Engineer: The target is a DUF4241 domain-containing protein from Fusobacterium.

Target sequence: MEFITKLKLEDKVVVTDPCYCYEPQRGIVLLNIQAGEYKCCVIYNKENRVKEAIILHESLSIYEQEGYLWLQDGFIYVDAAIAGVINYSLHEEMRRCKNRNEKKWEDKYYREICELFSQDTDAICFRENSFITSTGWGDGRYEVYVTKNNNKILGIKIIYDEDEEEFEDDWEDEEEY

Starting minibinder: KLVVIPVDADDPENPDVASLILANKLRRLRGPDGRWSRRRRDYTFSERDGREYVDFDGVEYLIRFV

Predicted starting complex, target first:
Amino acid sequence: MEFITKLKLEDKVVVTDPCYCYEPQRGIVLLNIQAGEYKCCVIYNKENRVKEAIILHESLSIYEQEGYLWLQDGFIYVDAAIAGVINYSLHEEMRRCKNRNEKKWEDKYYREICELFSQDTDAICFRENSFITSTGWGDGRYEVYVTKNNNKILGIKIIYDEDEEEFEDDWEDEEEY
Amino acid sequence: KLVVIPVDADDPENPDVASLILANKLRRLRGPDGRWSRRRRDYTFSERDGREYVDFDGVEYLIRFV
Repeated sequence: MEFITKLKLEDKVVVTDPCYCYEPQRGIVLLNIQAGEYKCCVIYNKENRVKEAIILHESLSIYEQEGYLWLQDGFIYVDAAIAGVINYSLHEEMRRCKNRNEKKWEDKYYREICELFSQDTDAICFRENSFITSTGWGDGRYEVYVTKNNNKILGIKIIYDEDEEEFEDDWEDEEEY
Repeated sequence: KLVVIPVDADDPENPDVASLILANKLRRLRGPDGRWSRRRRDYTFSERDGREYVDFDGVEYLIRFV
């Protein structure tokens, strides 16, 4: 597990592919978040791809997270090989910027995020209001889990890759060149 | 750093967002020995004249490492 950044979360966040925030069916809205400081971490698989993104309230231990009760609270669809937990205020600003810029949805947010990830980047804190990660092997449908205390969400987990066995035939054969 | 350039690009030095997204996707599929993963079968990779290409969603891209 690698700690990436601290992030101040609002009580309402969106989990989605940030390049498609204007398509709300791709993501989910999480309500009743315990507002405050969160530790944002990633777990890597054997191939050094992000396997899990984990966001924990500062009161919780990143070393004990596997022992918490994690319950699935939906799933997301990723088409830009990145996903994130985004404060609702930033998500709505990004969505409004896209709508206002009709032909230039790439302007302030989407291009900047994509350019950051073009630099061999696996996880970022963006605008101090979101935690965005690569999604392991890329596009897909990914499950979102939460852990709660007193009906407040204190932890969010996005699972990009289960512990899959690596197979030799998962790679192209160079002999065909 | 991996980038992609549509073969018919009007301005190959200014990638559009679609090219940036595709580059990010391909970076996850490249192994340390230079092979491409078969986990995503939407891509058709090829090579000609010492250059690598990918066909994705009906568009052909030149793959460059910078």

Analyst: Every structure and binding outcome discussed here is a computational prediction, not a measurement.

Engineer: How do Trp36 to Phe and Glu47 to Lys fare in the binder?

Analyst: The variant ranks lower, so the starting design remains the template for further edits. Loop residue Trp36 rests against target Glu172 and hydrogen-bonds to it through the backbone, whereas Phe keeps no lasting contact. Strand position 47 engages the target in neither form, making Phe the likelier cause.

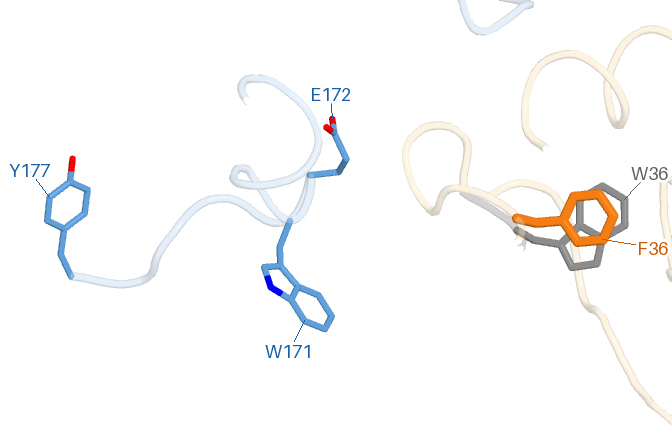
Trp36 to Phe, with the old side chain gray, the new one orange, and target Trp171, Glu172 and Tyr177 blue. Dashes in these pictures mark polar contacts in a single prediction; the description keeps to bonds found in a majority of the models.

Engineer: What about Lys25 to Ala with Glu47 to Gly?

Analyst: That scores far below the template. Lys25, on the first helix, forms a salt bridge with target Asp139 and hydrogen-bonds to the Asp79 backbone. An Ala side chain can do neither, which may explain the drop, though the variant cannot be placed reliably on the target.

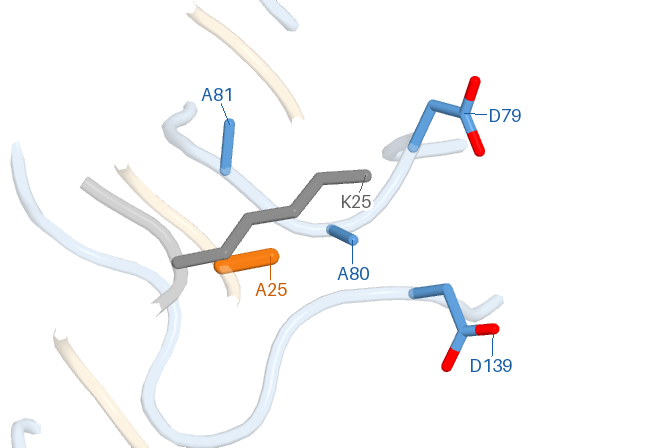
Lys25 to Ala, with target Asp79, Ala80, Ala81 and Asp139.

Engineer: And Arg28 to Gln with Gly31 to Leu?

Analyst: The pair is predicted to be tolerated, ranking about level, and is not kept. Helix position 28 trades a hydrogen bond to the target's Thr121 backbone for bonds to its Ala81, Gly136 and Gly138 backbones, while loop residue Leu31 meets target Trp137. Binder Trp36 loses its contacts, perhaps offsetting those gains.

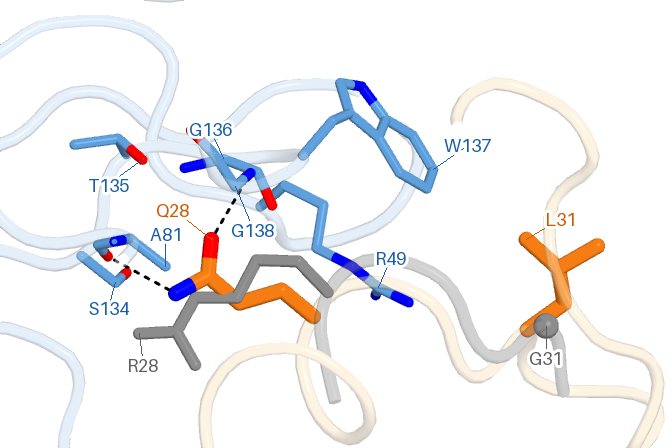
Arg28 to Gln and Gly31 to Leu, with target Arg49, Ala81 and Ser134 through Gly138.

Engineer: What happens with Val17 to Ala and Trp36 to Phe?

Analyst: This variant is predicted to bind worse. Helix position 17 shifts from target Arg111 to Tyr110, and Phe36 retains only a backbone hydrogen bond with target Glu172. Both side chains shrink, and either could be responsible.

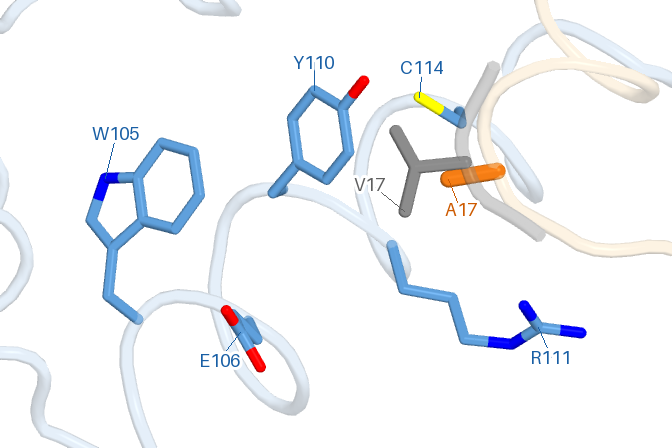
Val17 to Ala, with target Tyr110, Arg111 and Cys114.

Engineer: How about Leu20 to Phe with Arg27 to Gly?

Analyst: They are predicted to be severely damaging, with no dependable bound arrangement. Binder Leu20 sits against Arg111, Cys114 and Glu115 of a target helix, where Phe may be too bulky. Gly removes the side chain that hydrogen-bonds to the target's Phe117 and Ser118 backbones, and could also destabilize the binder's helix.

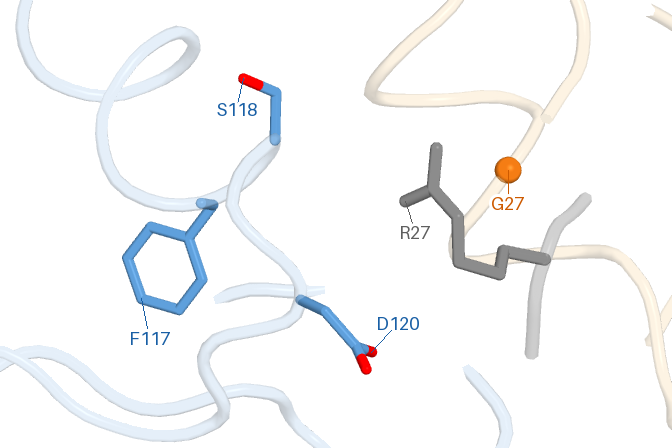
Arg27 to Gly, with target Phe117, Ser118 and Asp120.

Engineer: And Lys1 to Arg with Trp36 to Phe?

Analyst: It scores below the template. Strand position 1 only grazes the target either way, while Phe36 gives up target Glu172 and merely brushes Trp171. Phe36 recurs in lower-ranking variants, which casts suspicion on it, although it never appears alone.

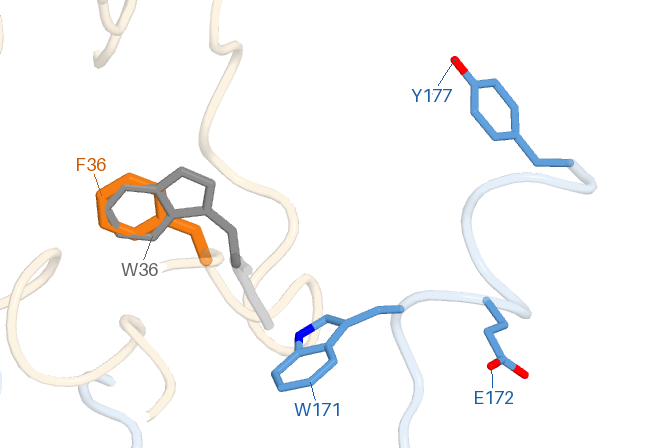
Trp36 to Phe, shown with target Trp171, Glu172 and Tyr177.

Engineer: What does Lys1 to Arg do alongside Arg40 to Gln?

Analyst: This variant ranks higher and becomes the template, carrying both edits. Loop residue Gln40 keeps the hydrogen bond to the target's Asp139 backbone but drops the one to Tyr142, and binder Arg39 gains a salt bridge with target Asp163. Arg1 stays peripheral. The loop may settle more favorably, but neither edit is isolated.

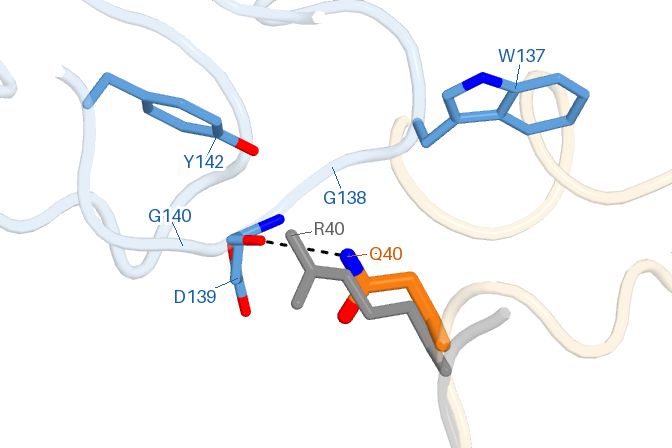
Arg40 to Gln, with target Trp137, Asp139 and Tyr142.

Engineer: What about Ile21 to Lys and Arg38 to Trp?

Analyst: They rank below the new template. On the helix, Lys21 gains a salt bridge with target Asp79 but abandons Ile's nonpolar contacts with target Tyr110 and Cys114. In the loop, Trp38 loses Arg's hold on the target's acidic tail, including a salt bridge with Asp173. The new charge pair apparently cannot compensate.

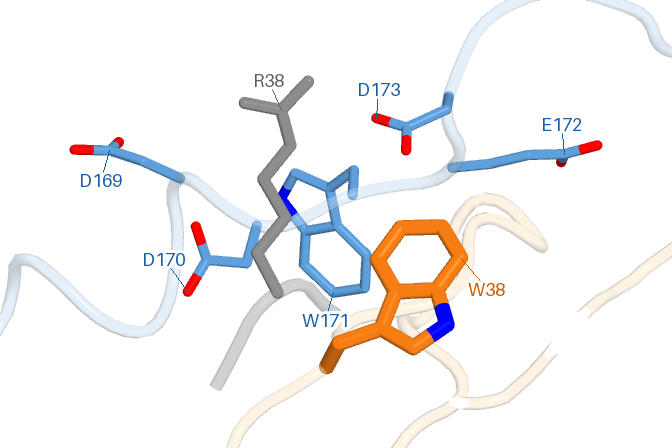
Arg38 to Trp, with target Asp169 through Asp173.

Engineer: And Lys25 to Asn with Arg27 to Asn?

Analyst: The variant is predicted to bind far worse. Asn25 hydrogen-bonds to target Asp139 but cannot form the salt bridge, and Asn27 loses the bond to the target's Phe117 backbone. Length and positive charge seem to matter at one or both positions.

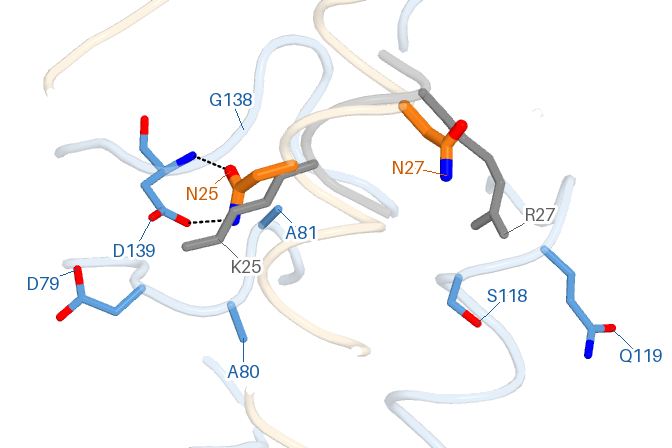
Lys25 to Asn and Arg27 to Asn, with target Asp79, Ser118 and Asp139.

Engineer: How do Arg27 to Lys and Trp36 to Phe compare?

Analyst: They score far below the template. Lys27 still bonds to the target's Phe117 backbone and adds that of Gln119, so its contacts do not explain the fall. Phe36 loses target Glu172, and neighboring binder residues lose contacts with target Asp170 and Trp171, suggesting a loosened loop.

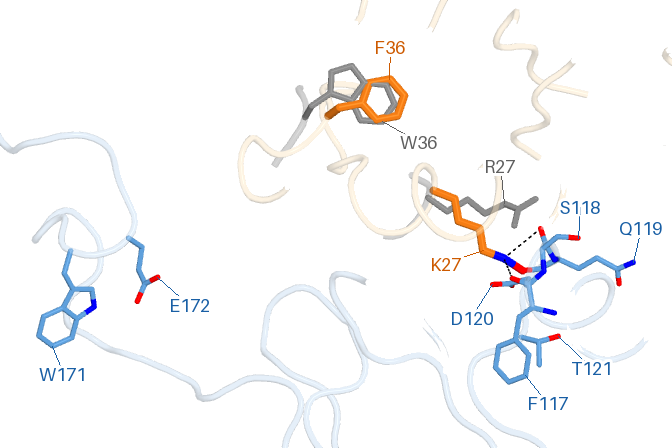
Arg27 to Lys and Trp36 to Phe, with target Phe117, Gln119, Trp171 and Glu172.

Engineer: What about Pro15 to Trp with Arg30 to Gln?

Analyst: These loop edits are predicted to be damaging. Gln30 preserves the backbone hydrogen bond to target Arg49. Trp15 loses Pro's backbone bond to target Arg111, which also parts from binder Val17. Proline's rigidity may help position that stretch.

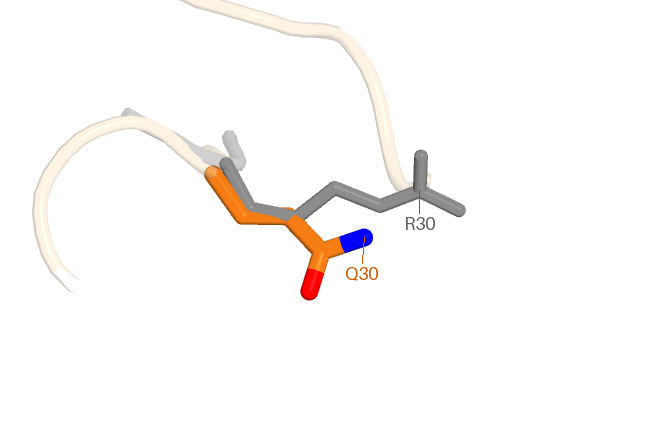
Arg30 to Gln, with no target residue near enough to draw.

Engineer: And Arg28 to Asn with Glu60 to Asp?

Analyst: The variant scores above the template and replaces it. Asn28 gives up Arg's links to target Thr121 and Asp122, keeps hydrogen bonds to target Arg49 and Ser134, and adds one to the Gly136 backbone. Binder Arg27 takes over the salt bridge with target Asp122. A compact polar residue plausibly fits better here, though Asp60, on a strand without lasting target contact, could contribute.

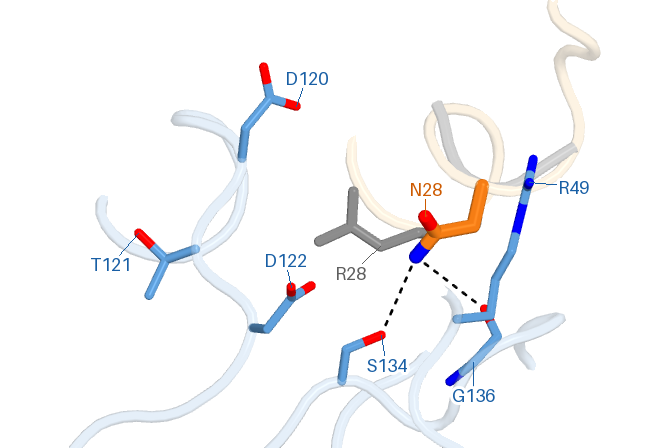
Arg28 to Asn, with target Arg49, Asp122, Ser134 and Gly136.

Engineer: What happens with Ile21 to Tyr and Gly31 to Leu?

Analyst: This variant is predicted to bind better, and both edits enter the template. Tyr21 retains Ile's contacts with target Ala80, Tyr110 and Cys114, while adding hydrogen bonds to target Tyr20 and the Asp79 backbone. Gly31 only skims target Trp171, whereas Leu lies against target Trp137. Either gain could matter.

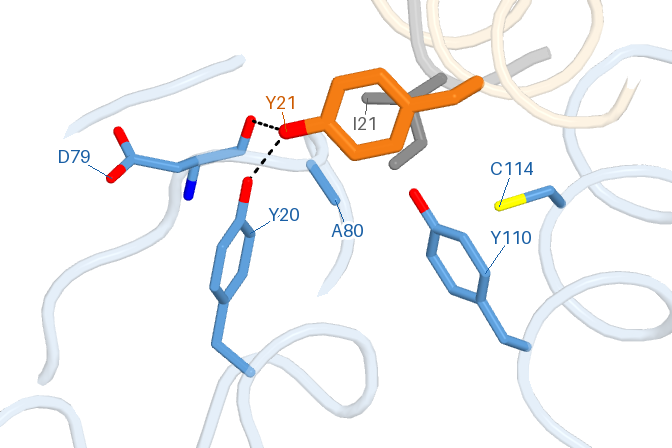
Ile21 to Tyr, with target Tyr20, Asp79, Ala80, Tyr110 and Cys114.

Engineer: How about Leu29 to Phe and Arg30 to Lys?

Analyst: That ranks far lower. Helix residue Leu29 nestles against target Trp137, but Phe makes only glancing contact, and binder Ser37 also loses that ring. Lys30 keeps the backbone bond to target Arg49, so a poor fit for the bulkier Phe is the likelier explanation.

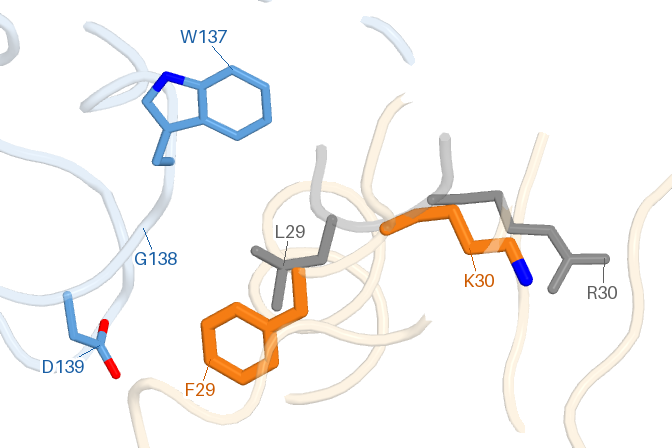
Leu29 to Phe and Arg30 to Lys, with target Trp137, Gly138 and Asp139.

Engineer: And Tyr21 to Phe with Asn28 to Glu?

Analyst: Together they are predicted to be strongly damaging. Lacking the hydroxyl, Phe21 loses the hydrogen bonds to target Tyr20 and Asp79. Glu28 swaps the bond to the target's Gly136 backbone for bonds to Thr135 and Gly138, but brings negative charge to an acidic site. Both changes may cost something.

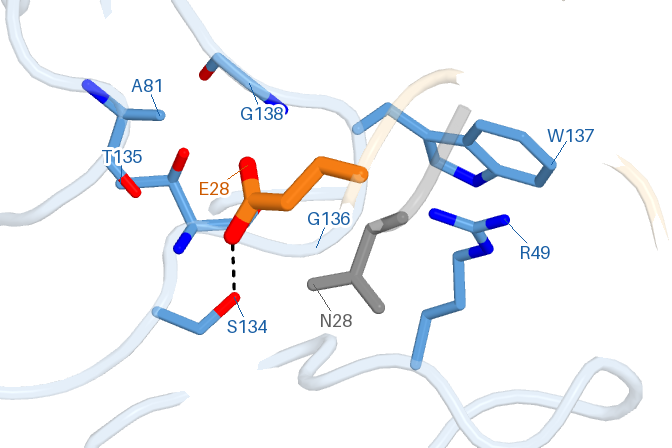
Asn28 to Glu, with target Arg49, Ala81 and Ser134 through Gly138.

Engineer: What about Val17 to Leu with Gln40 to Asp?

Analyst: It scores below the template. Leu17 trades contact with target Cys114 for Glu106. Asp40 loses Gln's hydrogen bonds to the target's Trp137 and Asp139 backbones and sits near the negative charge of that aspartate, where repulsion is likely.

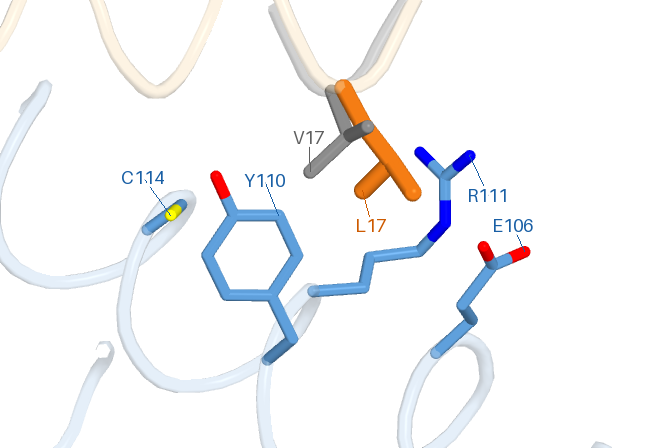
Val17 to Leu, with target Glu106, Tyr110, Arg111 and Cys114.

Engineer: Which design ranks highest overall?

Analyst: The one carrying Lys1 to Arg, Ile21 to Tyr, Arg28 to Asn, Gly31 to Leu, Arg40 to Gln and Glu60 to Asp. It is predicted to bind far better than the start, with a confidently modelled interface.

Its sequence: RLVVIPVDADDPENPDVASLYLANKLRNLRLPDGRWSRRQRDYTFSERDGREYVDFDGVDYLIRFV

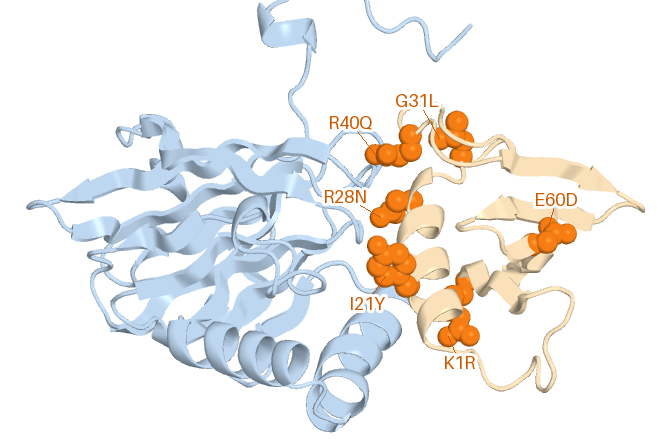
The final complex, with the target pale blue, the binder pale orange and side chains that differ from the start as orange spheres.

Engineer: So what does this target want from a binder?

Analyst: The predictions favor a helix combining nonpolar contact with hydrogen bonds to the target's backbone. Binder Val17 and Leu20 cover the target helix around Arg111 and Cys114, while binder Tyr21 supplies both a ring and a hydroxyl. Long, positive Lys25 and Arg27 pair with target Asp139 and Asp122. Neutral amides suit binder positions 28 and 40, and leucines at 29 and 31 meet target Trp137.

They disfavor shortening binder residues 25 and 27, acids at 28 or 40, Lys at 21, and Phe at 20 or 29. They also favor keeping binder Pro15, Trp36 and Arg38, although the latter two hold no lasting contact in the final model. Because the edits come in pairs, each single-position preference remains an inference.